# Designing a nanobody against a Theionarchaea phosphoesterase

The target is a phosphoesterase from unclassified Theionarchaea, possibly a single domain of it: MLIGIIADTHDRLRVVEKALSLFKEKDITTVLHAGDFISPFVIPLFKDFHMYGTFGNNDGEKKGLLTKCNDIKATIQEYFCEVHLDNVDIAVTHGHIPSLLELLVNSHLYHVVVTGHTHSPEIKEGNPTMINPGECCGYLSSRCTVAIFDTQKRKGEIIEVI

The starting nanobody, numbered sequentially along its chain, is: QVQLVETGGGLVQTGGSLRLSCKASGRTDSILVMGWFRQAPGKERDFVAKIDHFGVSTTYADSVKGRFTISRDNASNMVYLLMNNLKPEDTAVYYCAAGLELFILGRSAEAFAYWGQGTQVTVSS

All structures and outcomes here are computed predictions, not laboratory measurements.

## CDR2 and CDR3 near target Y52 and E82

Problem. The template, meaning the best design so far, is initially the starting nanobody. Are its CDR2 mutations D52I, S57I and T58Y tolerated without loss of predicted affinity?

Solution. No, predicted affinity falls sharply. In the template, binder D52 hydrogen-bonds to target Y52, binder S57 bonds to the backbone of target H84, and binder T58 only grazes H84. Isoleucine side chains can make neither bond. The mutant has no reliable pose, so the blame cannot be divided.

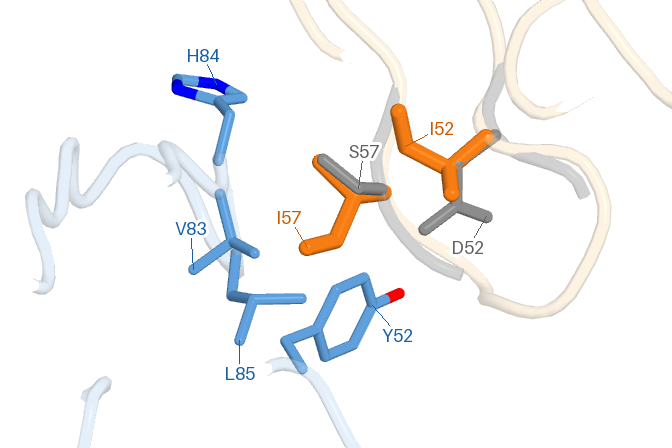
S57I and D52I laid onto the template's pose near target Y52, V83, H84 and L85, with old side chains gray, new ones orange and target residues blue. These views use one predicted model apiece and draw its polar contacts as dashes; only those that persist from model to model count as bonds in the text.

Problem. Tag the predicted binding of the mutant with D52N in CDR2 and F103L in CDR3: better, worse or tie.

Solution. Worse, by far. Asparagine keeps the shape of binder D52 but drops its charge, while leucine removes the ring that binder F103 rests against target F80 and E82. Both look conservative, yet together they leave no dependable pose.

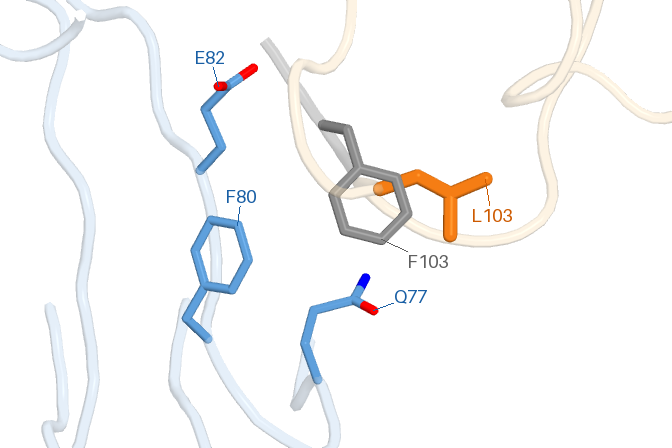
F103L near target Q77, F80 and E82.

Problem. Is the mutant with F54Y, E101V and L105I predicted to bind less or more avidly than the template?

Solution. About equally avidly. Binder Y54 keeps the phenylalanine's contacts with target H50, Y52 and K73, and adds hydrogen bonds to the backbone of M51 and K73. Binder I105 loses the leucine's backbone bond to target E82 and its contact with L109, while binder position 101 skims target Q77 either way. Gains and losses may cancel, and the template stays.

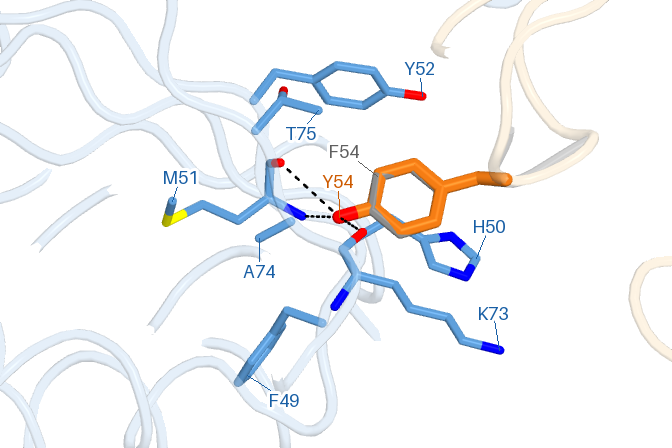
F54Y among target H50, M51, Y52 and K73.

Problem. Quick check on S57M in CDR2: predicted gain, loss or wash?

Solution. Gain. The binder trades the serine's hydrogen bond to the target H84 backbone for a methionine lying against target Y52 and V83. Burying a flexible, nonpolar chain there apparently outweighs that bond and other losses: binder D52 stops packing against target Y52, and binder L105 lets go of target E82 and L109. This mutant becomes the template.

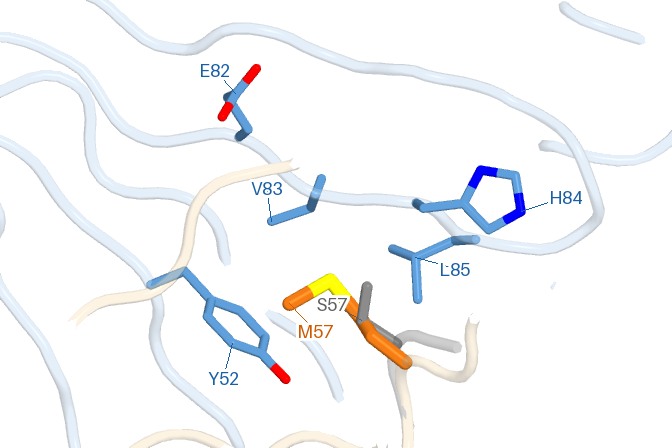
S57M near target Y52, V83, H84 and L85.

Problem. Does predicted affinity hold up under L32Y in CDR1 with F103Y and I104Q in CDR3?

Solution. No, it drops. Binder Y32 leaves the leucine's place on target T75 to touch K73 and hydrogen-bond to N70, and binder Y103 settles against target Q77. Binder Q104 gives up the isoleucine's backbone bond to target E82 and its packing against E82 and Y110. The pose shifts, and binder L102 leaves target Y52. The new contacts seem not to repay the loosened CDR3.

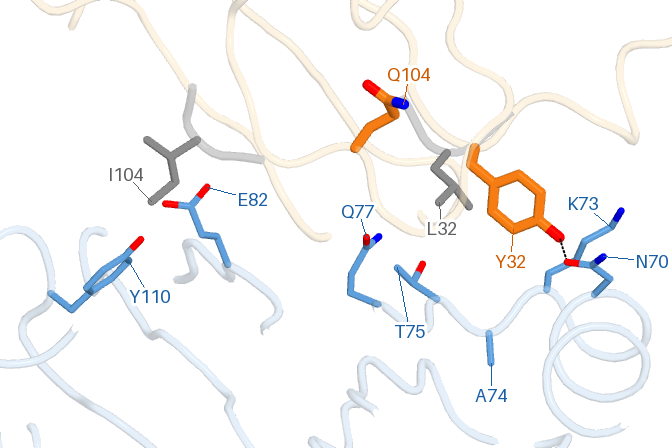
L32Y and I104Q with target N70, K73, T75, Q77, E82 and Y110.

Problem. Label the prediction for F54E in CDR2 as better, worse or tie.

Solution. Much worse. The ring of binder F54 nestles among target H50, Y52 and K73, and with glutamate there no credible pose emerges. A nearby lysine might seem to invite an acid, but this patch probably needs a broad nonpolar surface.

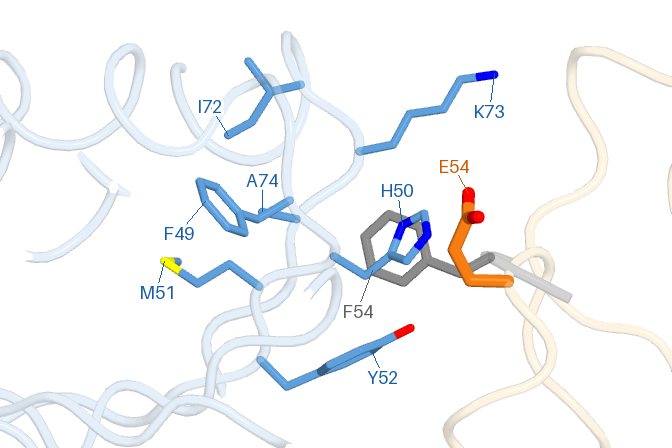
F54E near target H50, Y52 and K73.

## CDR3 and the target strand from C81 to H84

Problem. With I104F and A113D in CDR3, should we expect the nanobody to bind less or more avidly?

Solution. More avidly. Binder position 104 moves its packing from target E82 and Y110 to H84, keeps its bond to E82 and adds a backbone-to-backbone one. Binder L102 also pairs with the E82 backbone, binder F103 leans on E82, and binder H53 bonds to target T75. Position 113 makes no lasting contact, so the phenylalanine is the likelier cause, though it is not tested alone. Both mutations enter the template.

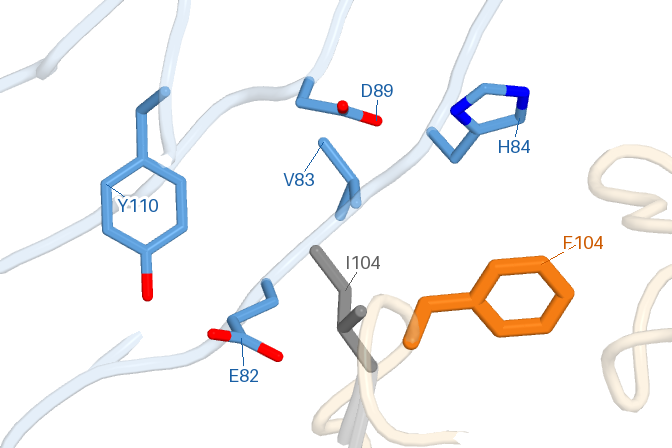
I104F near target E82, H84 and Y110.

Problem. L32D, T59I and F103L together: is the prediction a gain, a loss or a wash?

Solution. A large loss. Binder I59 reaches target H84 and binder F104 gains packing against target E82. However, binder D32 loses the leucine's light touch on target T75 and Q77, and binder L103 abandons target F80 and E82. Both backbone-to-backbone bonds with E82 vanish, as does the bond from binder H53 to target T75.

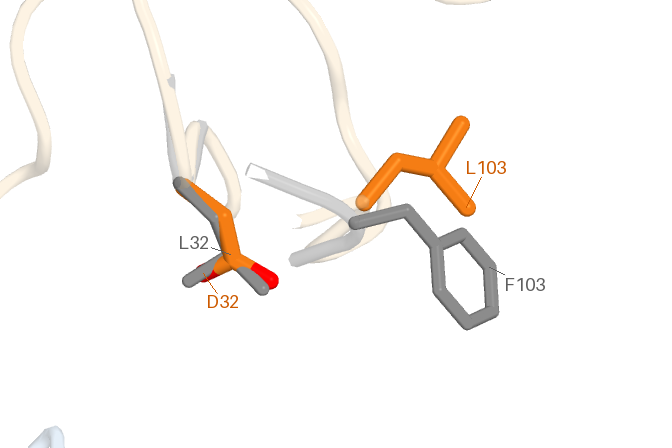
F103L and L32D, with the template laid onto the mutant's pose and no target residues drawn.

Problem. Is F103L alone tolerated without loss of modelled affinity?

Solution. No, modelled affinity declines. Leucine only brushes target E82 and misses F80, both of which the ring covers. Binder L102 loses its backbone bonds to target Q77 and E82, and binder H53 its bond to target T75. The ring therefore seems to brace its neighbours. The previous mutant's steeper fall suggests that L32D or T59I adds a cost.

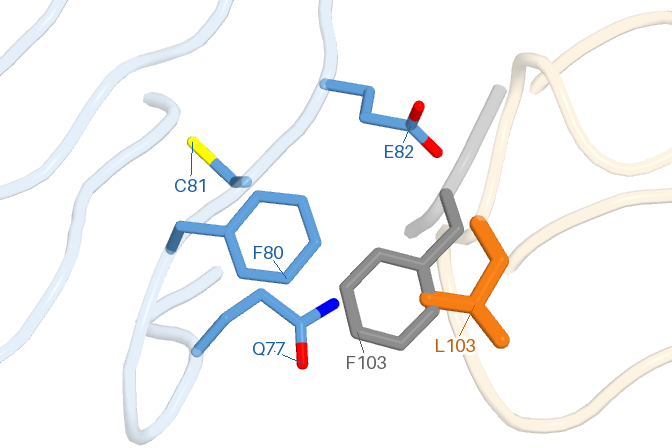
F103L alongside target Q77, F80, C81 and E82.

Problem. Which tag fits the predicted binding of T59L in CDR2: better, worse or tie?

Solution. Better. Threonine hardly reaches target H84, whereas the longer leucine sits against it. Covering the histidine ring with a nonpolar group plausibly explains the gain, even though binder H53 loses its bond to target T75 and binder L105 its contact with target L109. T59L is carried forward.

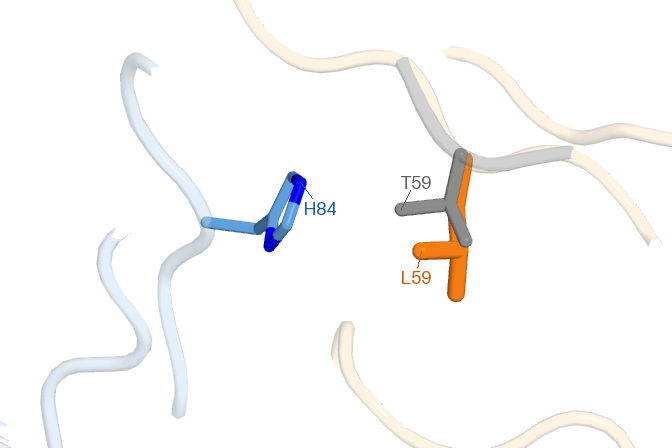
T59L beside target H84.

## The loops facing target Y52, K73 and Q77

Problem. Would the mutant with H53P, F103L and A111E be expected to bind less or more avidly than the template?

Solution. Far less avidly. Binder H53 lies against target K73 and hydrogen-bonds to its backbone, and proline does neither. Binder L103 keeps target F80 but loses Q77 and E82, while binder L102 loses target C81 and its backbone bonds to Q77 and E82. Binder position 111 stays off the target. Weakening both loops at once probably explains the size of the drop.

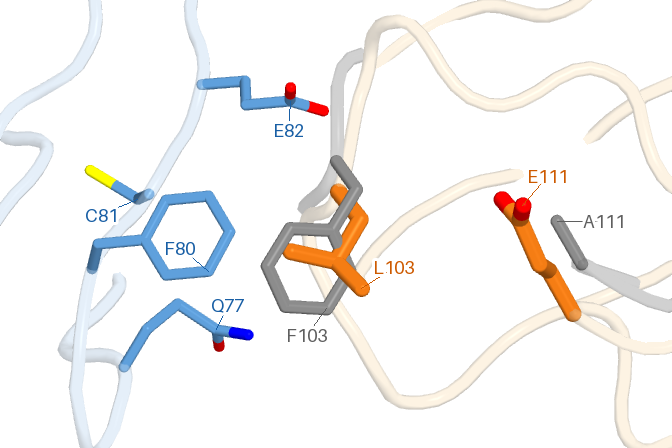
F103L and A111E, with target Q77, F80, C81 and E82.

Problem. A quick call on D52K in CDR2: computed gain, loss or wash?

Solution. A heavy loss. Binder D52 hydrogen-bonds to target Y52, and with lysine no trustworthy pose is found. Lysine is longer, oppositely charged and unable to accept a hydrogen bond. The mutants carrying isoleucine or asparagine here also lack a pose, which points to a need for a short carboxylate, although only lysine is tested alone.

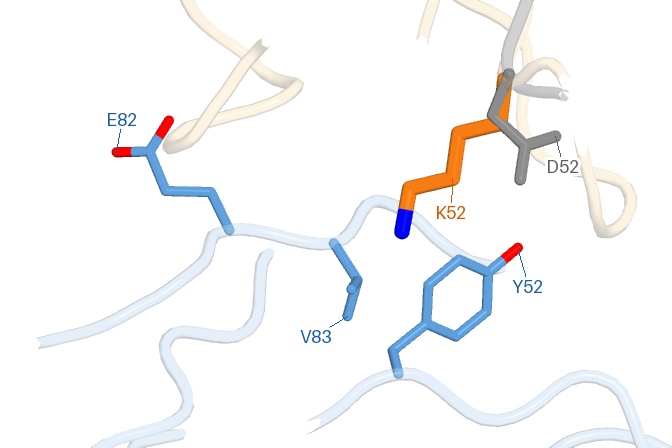
D52K laid onto the template's pose near target Y52, E82 and V83.

Problem. Can CDR3 take L102F without losing predicted affinity?

Solution. No, much of it is lost. Binder L102 fits against target Y52 and C81 while its backbone bonds to Q77 and E82. Phenylalanine retains only Y52. Binder F103 also leaves target Q77 and F80, and binder F104 loses its backbone pairing with target E82. The rigid ring is probably too bulky, and pushes the loop off the strand.

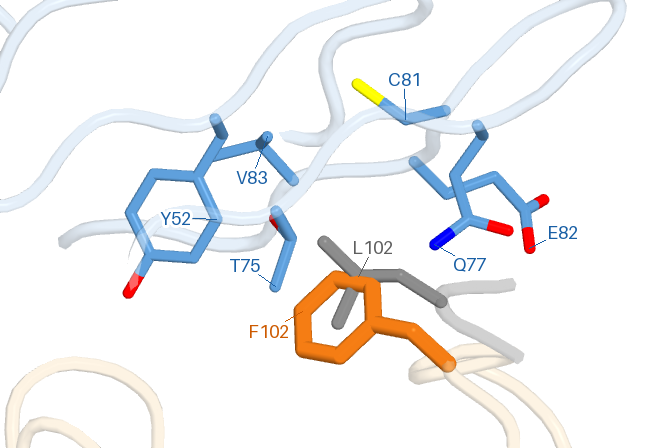
L102F near target Y52, Q77, C81 and E82.

Problem. Tag the prediction for D29S in CDR1 with L102M and G106R in CDR3: better, worse or tie.

Solution. Better. Binder M102 preserves all of the leucine's contacts, perhaps because a flexible chain fits where a ring does not. Binder positions 29 and 106 still only graze target N70 and E82, respectively, and binder F103 loses target Q77. These contacts do not explain the gain, and no single mutation can be credited. All three join the template.

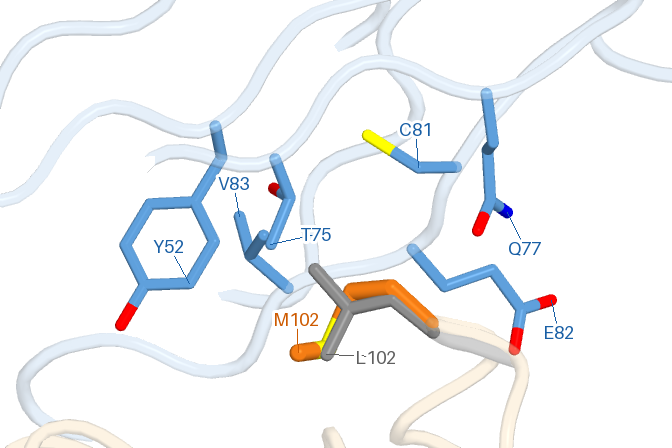
L102M near target Y52, Q77, C81 and E82.

## The rim near target H50, H84 and Q77

Problem. Do F54W, L59R and F104L make the nanobody bind less or more avidly in the model?

Solution. Much less avidly. Binder W54 adds target A74 to the old ring's contacts, and binder R59 keeps target H84 while forming a salt bridge with D89. Binder L104, however, trades H84 and the backbone pairing with target E82 for simple packing against E82. Binder L32, M57 and M102 lose target T75, H84 and Y52, respectively. The added contacts seem to come with a poorer overall fit.

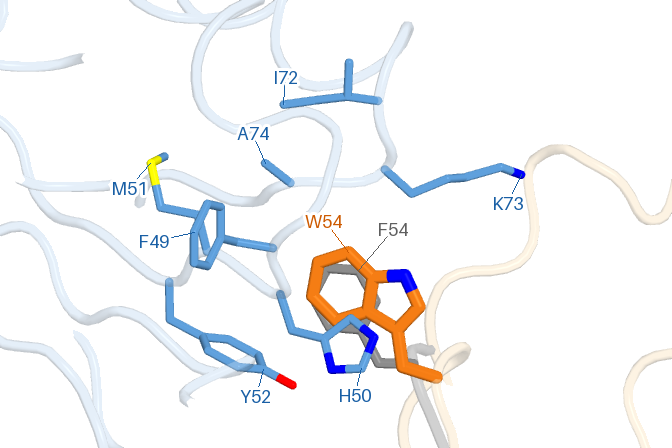
F54W among target H50, Y52, K73 and A74.

Problem. F54L with R106M: predicted gain, loss or wash?

Solution. Loss. Binder L54 still meets target H50 and K73 but no longer reaches Y52. Binder position 106 has only a glancing contact with target E82 either way. The missing ring is the more visible cause, though removing a positive charge near E82 may contribute.

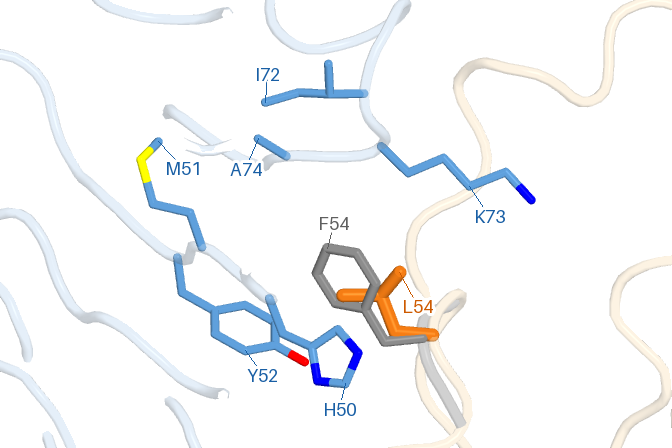
F54L near target H50, Y52 and K73.

Problem. Is E101N in CDR3 tolerated without loss of expected affinity?

Solution. Yes, expected affinity is about unchanged. Glutamate and asparagine both just skim target Q77. Valine here also appears in a tied mutant, so this binder position seems to matter little. The template keeps E101.

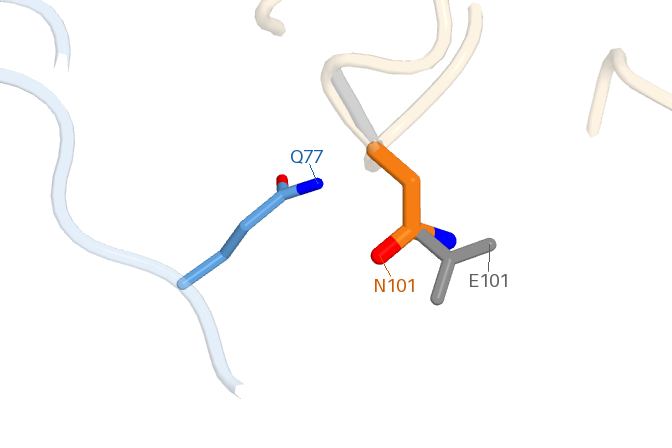
E101N beside target Q77.

## What this target wants from a binder

The best design overall carries D29S, S57M, T59L, L102M, I104F, G106R and A113D. It has a confidently modelled interface and is predicted to bind far better than the start.

Its sequence is: QVQLVETGGGLVQTGGSLRLSCKASGRTSSILVMGWFRQAPGKERDFVAKIDHFGVMTLYADSVKGRFTISRDNASNMVYLLMNNLKPEDTAVYYCAAGLEMFFLRRSAEAFDYWGQGTQVTVSS

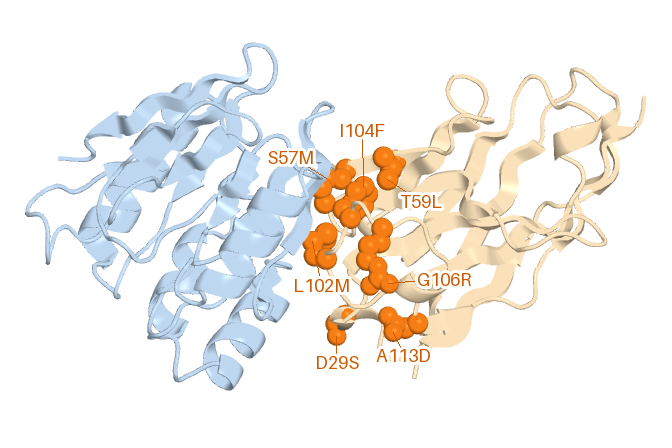
The final complex, with the target pale blue, the binder pale orange and side chains that differ from the start as orange spheres.

In CDR2, the predictions favor aspartate at binder position 52 to hydrogen-bond with target Y52, and the original histidine at 53 against target K73. Position 54 suits phenylalanine, or possibly tyrosine, spanning target H50, Y52 and K73. Methionine at 57 and leucine at 59 supply nonpolar cover, the first over target Y52 and V83 to L85, the second over H84.

In CDR3, they favor a backbone that pairs with target E82, supported by methionine or leucine at binder position 102 and phenylalanines at 103 and 104. These side chains meet target Y52 and C81, F80 and E82, and H84, respectively. Binder L105 adds another backbone bond to E82, while binder position 101 appears permissive.

The predictions argue against lysine at binder position 52, glutamate at 54, phenylalanine at 102 and leucine at 103, each of which is costly alone. Other replacements at 52, substitutes for binder L32 and H53, and leucine or tryptophan at 54 deserve caution, though they fare poorly only in combinations. Mutants that add a hydrogen bond or salt bridge while loosening CDR3 from target E82 are predicted to bind less well.